The target was a bacterial DUF1330 domain-containing protein.

Target sequence: MLLGCLTSIFEVIHISIKTEKNLEETKKVPKGYWINHVEEIIDQEAFNRYVTKVNALIERGEFKMIAIGPVAKTQIGAKDMQFAAVAEFETFEKAMSFKSHPDYIDALNELGADEIMSVKRTSCVVSG

Starting antibody Fv, with heavy (H:) and light (L:) chains each numbered sequentially: VH: EVQLQQSGAELVKAGASVKLSCPASGLSITTSQSHWVKQRPEQGLEWIGRIHPRSGRTKFDPKFQGKATITADTSSNTAYLQLSSLTSEDTAVYYCARQYGFGLAYWGQGTTLTVSS VL: DIQMTQSSSSFSVSLGDRVTITCKATEDIHKFLAWYQQKPGSAPRLLISGFNLLQTGVPSRFSGSGSGKDYTLSITSLQTEDVATYYCQQFWSDPYTFGGGTKLEIK

Modelled complex:
């Protein structure tokens, strides 16, 4: 009932004000994630060179792998994937823009002008 | 569960050819590349070659060029190794294996080939 | 082509020992190295890929390290079931050559 909501509103407003003040003192930007699945490696040597350059970006701290390895089981899906990786970026904005980063483009060049000639995979970006 | 159930032991005359099979269950042949590995009695592992099952493209160690042929059949989910012009040097156990990422994660039990003179 | 050398063909070891097996490539393999365990009468078993990624179900006493041309497999607190032959394999470029193997034997 509307009166019951108004009786609780004073308590909710007080809690929200206190919570909002604490949140502003510790506010953090959201992280970003690339979720990658490899279906097929067509040119293994090209893919190996690409991975080597990507590993150099990880080592210098551009992002980190929080899960990586061969797919243990395909639970639901039309296709079997052989390998998967989850990359974590410090900010969502970095995750959204990193595909255009000059050093990542340099790694992509190992896969050729059209990377589907070297590897068949999916990749998406999500916010933390 | 993934299984690579290789064909049984072979006794074959020198100069002949043999075709070894590696049917898979629990794993589609199109998911990953199939590799073949040779191991002579009391010896180490020798990489023979690999096949990409969708394109049919193969790569071989130079020592096996002209000796080995690798094929795959998606309808039967089976990889094959054919060895020609057999000699006593071909007497060995032959393993099939499946690549996952950057290693051979699944192995068959091996097929023993004995080449008689 | 890249050749892989395991300098020791065999080690005599005791239970509980720390064992280090080495593998050297003729060229930089950029950490594309796998380690396999093989027991008599059995197929090889993948232990480690990508030089240090431990495969599911492999005991944590196994570990890999290295870079460039030089790689190691370490076994801490050797168990009876670790008595086997160990092979490295480079996965950088075709042909994907194996090392000659290192056999562990109990004293």
């Amino acid at each position: 009932m509307l009166l019951g909501c108004l009786t609780s509103i004073f308590e909710v407003i007080h809690i929200s004000i206190k919570t909002e003040k604490n949140l502003e003192e510790t506010k953090k930007v959201p992280k970003g994630y690339w979720i990658n699945h490899v279906e097929e490696i067509i040119d293994q040597e090209a893919f190996n060179r690409y991975v080597t350059k990507v590993n150099a970006l990880i080592e210098r701290g551009e992002f980190k792998m929080i899960a990586i390895g061969p797919v243990a089981k395909t639970q639901i899906g039309a296709k079997d994937m052989q390998f998967a990786a989850v990359a974590e970026f410090e900010t969502f904005e970095k995750a959204m823009s990193f595909k255009s980063h000059p050093d990542y483009i340099d790694a992509l060049n190992e896969l050729g002008a059209d990377e589907i000639m070297s590897v068949k995979r999916t990749s998406c970006v999500v916010s933390g | 569960e993934v299984q690579l159930q290789q064909s049984g032991a072979e006794l074959v005359k020198a100069g002949a050819s043999v075709k070894l099979s590696c049917p898979a269950s629990g794993l589609s042949i199109t998911t990953s590349q199939s590799h073949w590995v040779k191991q002579r009695p009391e010896q180490g592992l020798e990489w023979i070659g690999r096949i990409h099952p969708r394109s049919g493209r193969t790569k071989f160690d130079p020592k096996f060029q002209g000796k080995a042929t690798i094929t795959a059949d998606t309808s039967s989910n089976t990889a094959y190794l054919q060895l020609s012009s057999l000699t006593s040097e071909d007497t060995a156990v032959y393993y099939c294996a499946r690549q996952y990422g950057f290693g051979l994660a699944y192995w068959g039990q091996g097929t023993t080939l004995t080449v008689s003179s | 082509d890249i050749q892989m050398t395991q300098s020791s063909s065999s080690f005599s070891v005791s239970l509980g020992d720390r064992v280090t097996i080495t593998c050297k490539a003729t060229e930089d393999i950029h950490k594309f190295l796998a380690w396999y365990q093989q027991k008599p009468g059995s197929a090889p078993r993948l232990l480690i890929s990508g030089f240090n990624l431990l495969q599911t179900g492999v005991p944590s006493r196994f570990s890999g390290s290295g870079s460039g041309k030089d790689y190691t497999l370490s076994i801490t607190s050797l168990q009876t079931e670790d008595v086997a032959t160990y092979y490295c394999q480079q996965f950088w470029s075709d042909p994907y050559t194996f090392g000659g193997g290192t056999k562990l034997e109990i004293k």

All structures and outcomes here came from comparing computer predictions, and none was measured.

Round 1 tried H:Arg54His + L:Trp92Tyr + L:Asp94Tyr + L:Tyr96Lys. H:Arg54 had formed salt bridges with the target's Glu39 and Glu40, while L:Trp92 lay against Asn48 and Arg49. L:Asp94 sat near Glu45, and L:Tyr96 grazed Gln44. The variant ranked far worse than the starting design. It could not be placed reliably on the target, and no single edit could be blamed.

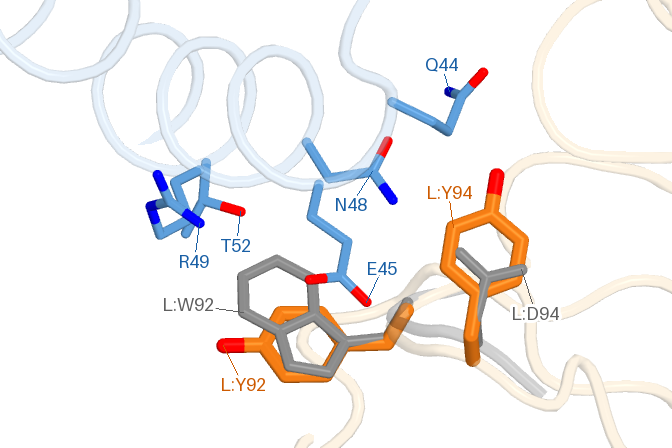
L:Trp92Tyr + L:Asp94Tyr overlaid on the earlier pose near Glu45, Asn48 and Arg49, with old side chains gray, new ones orange and target residues blue. Throughout, dashed lines are the polar contacts of just the one model drawn; some don't hold up in repeat predictions, and the text doesn't count them.

Round 2 went back to the start with H:Arg50Thr + H:Gly101Phe + L:His30Thr + L:Phe32His. H:Arg50 had brushed the target's Gln44, and H:Gly101 its Gln82 and Phe83. L:His30 rested on Thr52, and L:Phe32 on Asn48 and Val51. Binding was predicted to be much weaker, and no dependable complex emerged to show why.

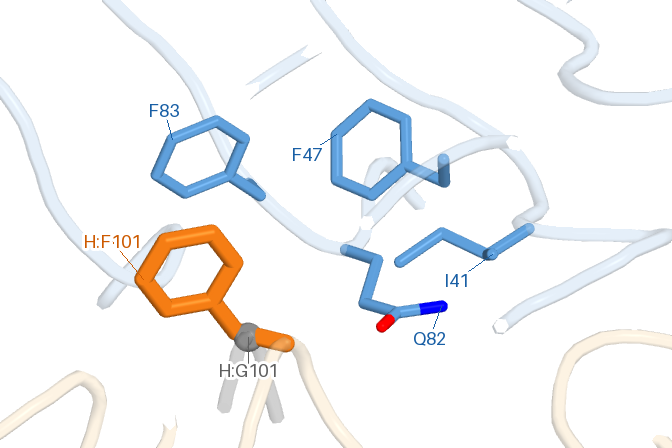
H:Gly101Phe beside target Phe47, Gln82 and Phe83.

Round 3 made one edit, L:Phe32Ser, at the ring that covered target Asn48 and Val51. It was computed to be strongly unfavorable, leaving the antibody's position uncertain. Small, polar serine probably could not replace a broad hydrophobic face against this helix.

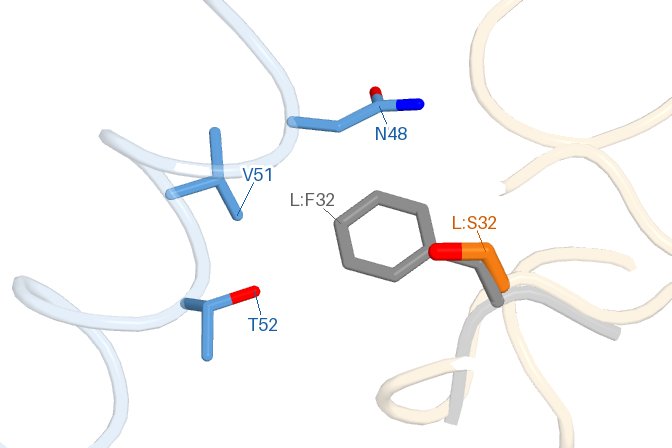
L:Phe32Ser overlaid on the earlier pose, with target Asn48, Val51 and Thr52.

In round 4, L:Trp92Leu replaced a residue that leaned on target Asn48 and Arg49 and hydrogen-bonded to Asn48 through its backbone. The variant ranked about the same, so the starting design stayed. Leucine lost the packing but kept the backbone bond. Elsewhere, H:Gly101 gained a backbone hydrogen bond to Gln82 and L:Leu53 met Phe83, while H:Arg54 lost its salt bridge to Glu39. The gains and losses may have canceled.

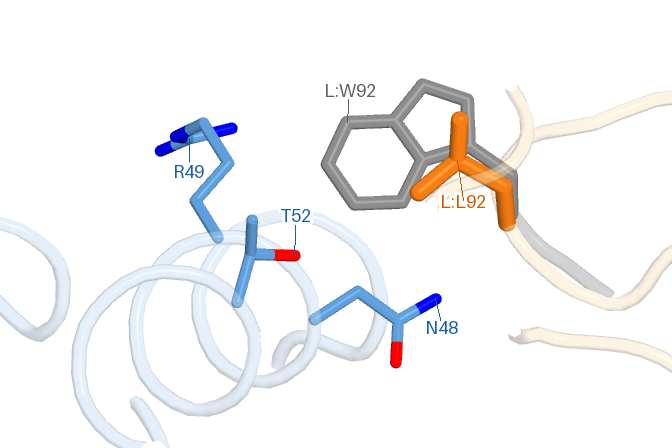
L:Trp92Leu next to target Asn48, Arg49 and Thr52.

Round 5 introduced H:Ser32His, where serine had only just reached target Gln82. This design was predicted to bind more tightly and became the best design so far. Histidine settled against both Asp80 and Gln82, and H:Thr31 reached Glu40. The three indirect changes from round 4 also recurred. Since those had come with no net benefit before, the larger side chain's reach seemed the likelier explanation.

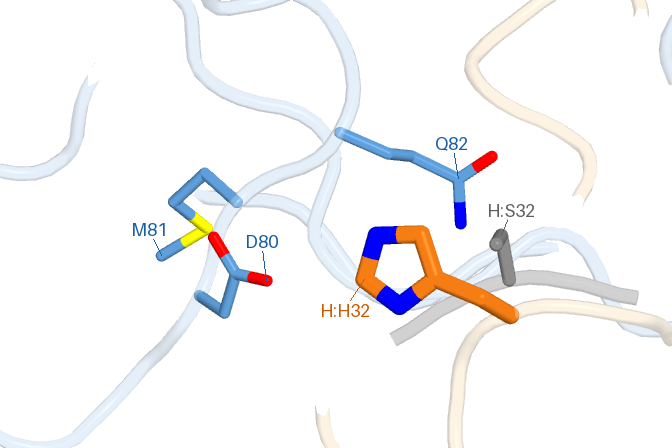
H:Ser32His with target Asp80, Met81 and Gln82.

Round 6 tested H:Tyr100Arg on that new background. The tyrosine had lain against target Pro70 and Gln82 and hydrogen-bonded to Asp80. The result ranked far worse, with no trustworthy binding arrangement. In these surroundings, a flexible, charged side chain apparently could not stand in for the ring.

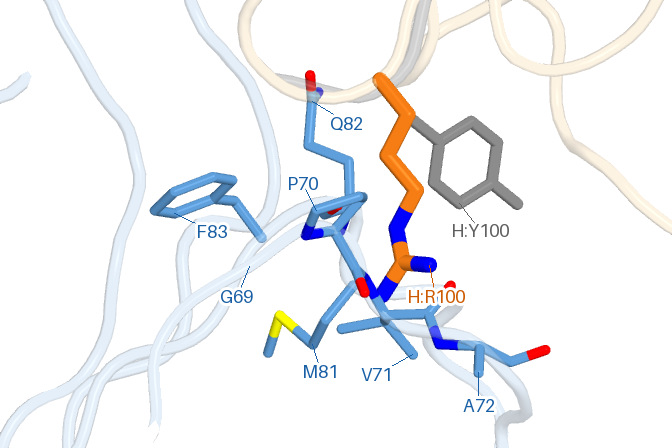
H:Tyr100Arg overlaid on the earlier pose near target Pro70, Val71 and Gln82.

Round 7 turned to L:Ile29Val, at a residue with no lasting target contact. Predicted binding was much weaker, and the complex could not be modelled with confidence. The contacts did not explain this, though isoleucine may have supported the loop carrying L:Phe32.

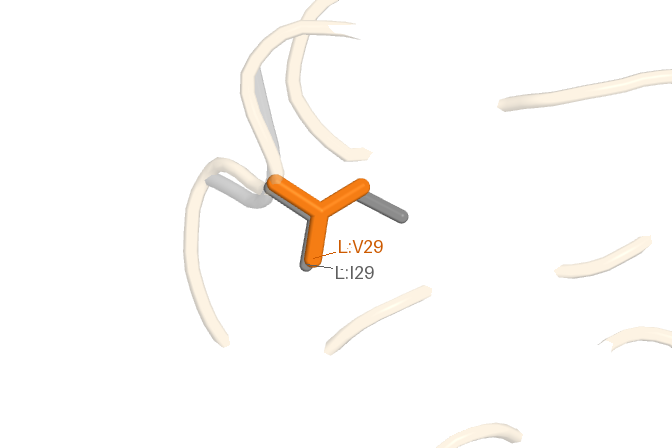
L:Ile29Val overlaid on the earlier pose, with no target residue close enough to draw.

Round 8 brought L:Asp94Val, where the aspartate had sat close to target Glu45. The edit was computed to be favorable and was kept. Valine's backbone hydrogen-bonded to Glu45, while H:His52 gained contact with Ile42 and H:Tyr100 with Val71, although H:His32 slipped off Asp80. Removing the repulsion between two negative charges probably let the loop settle against the helix.

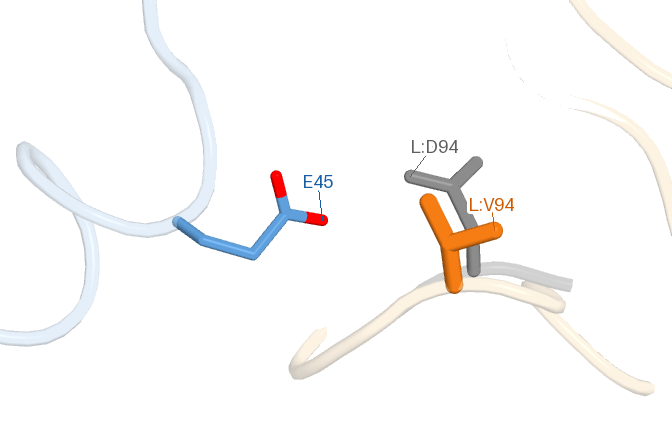
L:Asp94Val beside target Glu45.

In round 9, L:Leu53Val changed a side chain that rested on target Phe83. It ranked far worse than the best design so far. Valine held no stable contact with the target. Though also hydrophobic, it was one carbon shorter and likely could not span the gap.

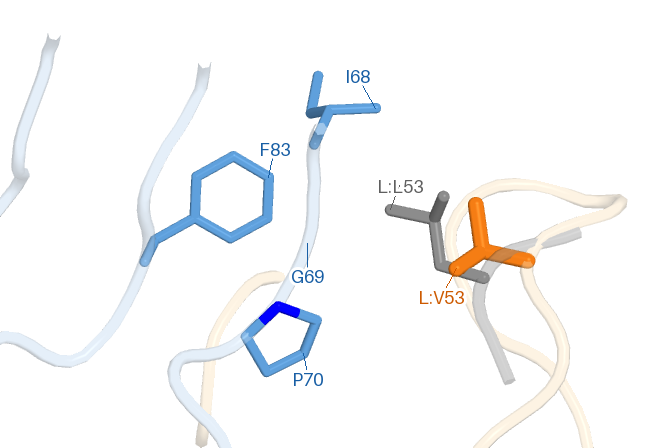
L:Leu53Val facing target Ile68, Gly69, Pro70 and Phe83.

Round 10 tried L:Phe32Trp, again at the ring lying on target Asn48 and Val51. The variant was predicted to bind much more weakly and had no convincing placement. Together with the serine result, this suggested a site that needed a particular size and shape, which a larger aromatic did not supply.

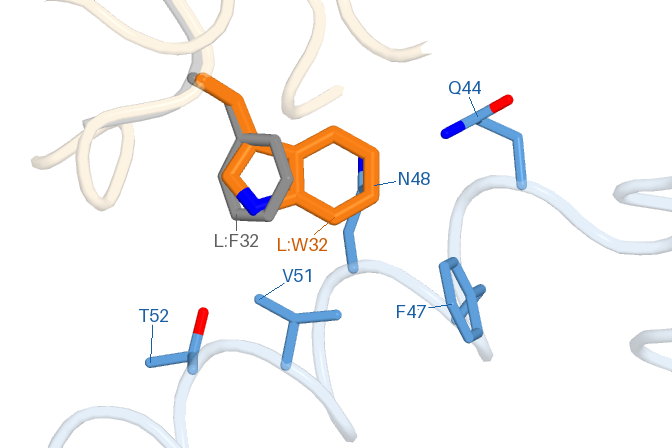
L:Phe32Trp overlaid on the earlier pose among target Phe47, Asn48 and Val51.

Round 11 combined H:Arg54Asn + H:Gly101Tyr + L:Leu53Thr + L:Phe91Leu. H:Arg54 had made a salt bridge to target Glu40, and L:Leu53 touched Phe83. The backbones of H:Gly101 and L:Phe91 bonded to Gln82 and Asn48, respectively. The set was computed to be highly unfavorable. Tyrosine spread over Ile68, Gly69, Pro70 and Phe83, and leucine kept the Asn48 bond. However, the Gln82 bond vanished, threonine lost Phe83, and asparagine offered Glu40 only a hydrogen bond. Bonds from H:Gln33 to Ile41 and H:His52 to Glu40 also broke. These losses plausibly outweighed the added packing.

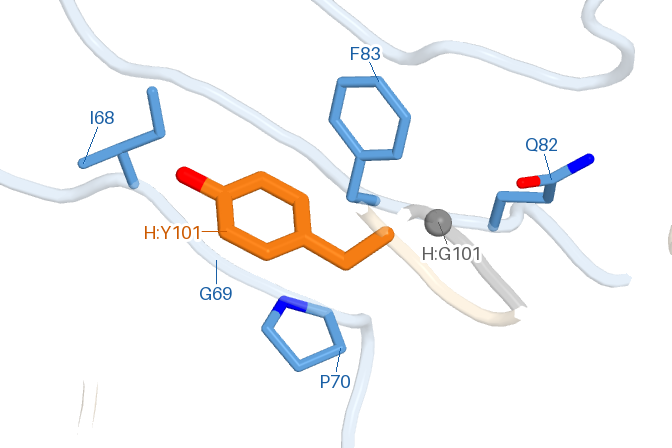
H:Gly101Tyr with target Ile68, Pro70, Gln82 and Phe83.

Round 12 made the edit L:Phe51Leu, where phenylalanine had no consistent contact with the target. The design ranked better, and the edit was carried forward. Leucine nestled against target Val51, perhaps because its branched shape fitted where a flat ring had not. Across the interface, H:Leu27 and H:His32 picked up Asp80, while H:Tyr100 lost its Pro70 packing and its hydrogen bonds to Val71 and Met81.

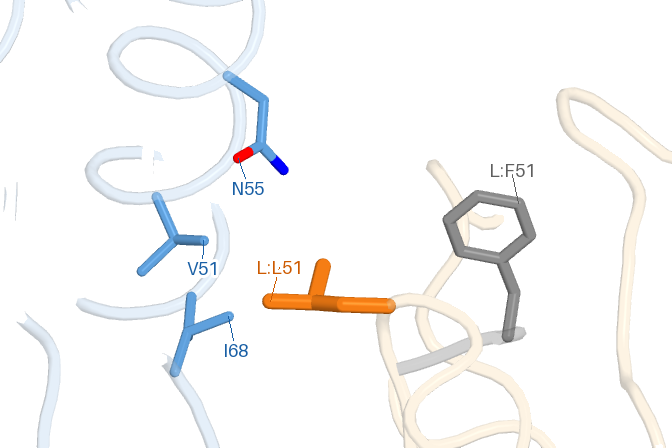
L:Phe51Leu near target Val51, Asn55 and Ile68, with the old binder overlaid on the new pose.

Round 13 applied H:Ser28Ile + H:Tyr100Arg + H:Phe102Leu + L:Phe32Leu. The backbone of H:Ser28 had bonded to target Asp80, and H:Tyr100 touched Gln82. H:Phe102 sat against Phe47 and Phe83, and L:Phe32 against Asn48 and Val51. Much weaker binding was predicted, and the antibody shifted on the target. Arginine still reached Gln82, but H:Ile28 let go of Asp80, H:Leu102 traded Phe47 for Ile41, and L:Leu32 merely skimmed Gln44 and Asn48. Taking two rings off the helix may have loosened the fit, though the edits' effects could not be separated.

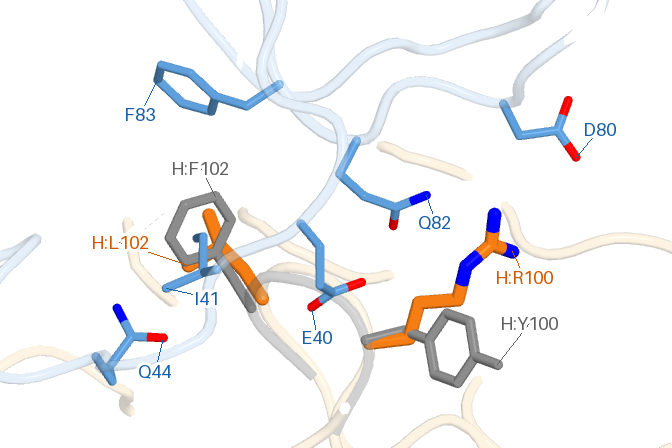
H:Phe102Leu + H:Tyr100Arg near target Ile41, Gln82 and Phe83, with the old binder overlaid on the new pose.

Round 14 tried H:Ser55Ala + H:Arg57Leu + H:Tyr100Arg + L:Leu53Phe. Neither H:Ser55 nor H:Arg57 had a persistent contact at this stage. H:Tyr100 touched target Gln82, and L:Leu53 touched Ile68 and Phe83. The combination was predicted to bind more tightly, and all four edits were kept. L:Phe53 covered Ile68, Gly69, Pro70 and Phe83, a largely nonpolar patch suited to a broad ring. H:Arg100 lay along Pro70 and Gln82 and hydrogen-bonded to the Val71 backbone. H:Leu57 grazed Ile42, and H:Ala55 stayed clear. No edit could take sole credit, and given round 6, the arginine's fit probably depended on the residues around it.

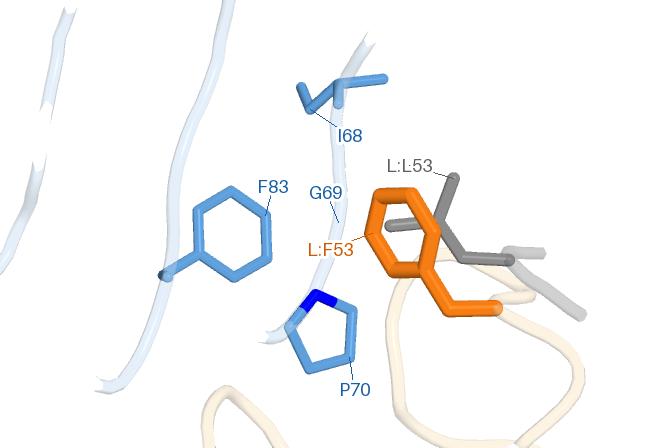
L:Leu53Phe facing target Ile68, Gly69, Pro70 and Phe83.

Round 15 repeated L:Phe32Ser on the updated design, where the ring still lay on target Asn48 and Val51. It ranked far worse, and again no reliable complex was found. The gains elsewhere apparently had not made this ring dispensable.

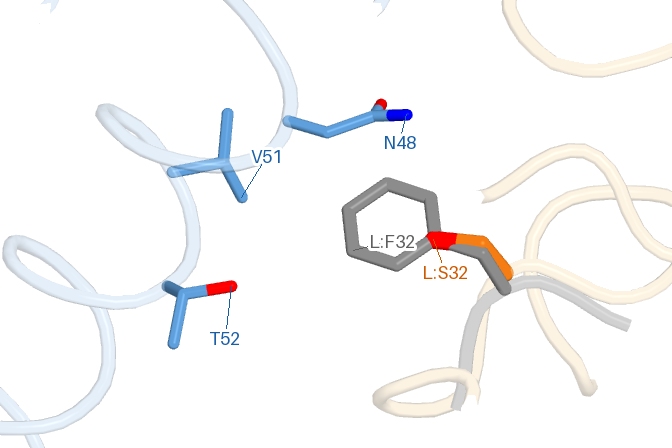
L:Phe32Ser beside target Asn48, Val51 and Thr52.

The best design overall came from round 14 and ranked far better than the start. It carried H:Ser32His + H:Ser55Ala + H:Arg57Leu + H:Tyr100Arg + L:Phe51Leu + L:Leu53Phe + L:Asp94Val.

Final sequence: VH: EVQLQQSGAELVKAGASVKLSCPASGLSITTHQSHWVKQRPEQGLEWIGRIHPRAGLTKFDPKFQGKATITADTSSNTAYLQLSSLTSEDTAVYYCARQRGFGLAYWGQGTTLTVSS VL: DIQMTQSSSSFSVSLGDRVTITCKATEDIHKFLAWYQQKPGSAPRLLISGLNFLQTGVPSRFSGSGSGKDYTLSITSLQTEDVATYYCQQFWSVPYTFGGGTKLEIK

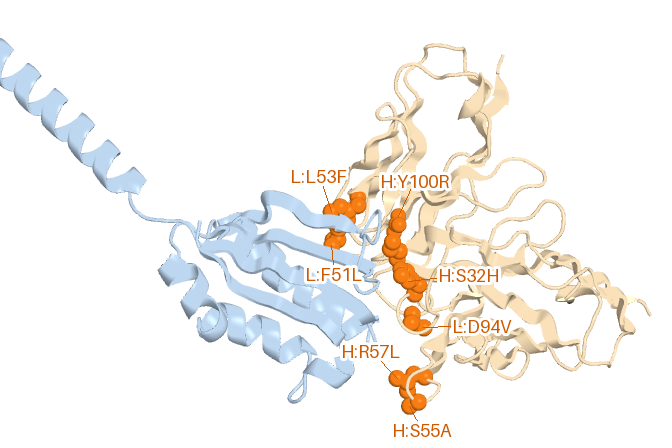
The final complex, with the target pale blue, the binder pale orange and side chains that differ from the start as orange spheres.

Taken together, the predictions favored well-fitted hydrophobic side chains against the target's helix around Phe47, Asn48 and Val51 and the neighboring patch around Ile68, Pro70 and Phe83. The clearest preference was for L:Phe32, where every replacement tried, alone or in a group, ranked far worse. Position L:53 seemed to need the reach of leucine or phenylalanine, and leucine beat phenylalanine at L:51. H:Phe102 bridged Phe47 and Phe83, though it was never tested alone.

Around that core, the predictions favored histidine at H:32, facing Asp80 and Gln82, and neutral valine at L:94, beside Glu45. The best design also kept H:His52 and H:Arg54 paired with Glu40, H:Gln99 bonded to Gln44, and backbone bonds from H:Gly101 to Gln82 and from L:Phe91 and L:Trp92 to Asn48, with leucine tolerated at L:92. The predictions argued against a negative charge beside Glu45, against shortening L:29 or L:53 to valine, and against assuming that arginine at H:100 would suit the target without its accompanying edits.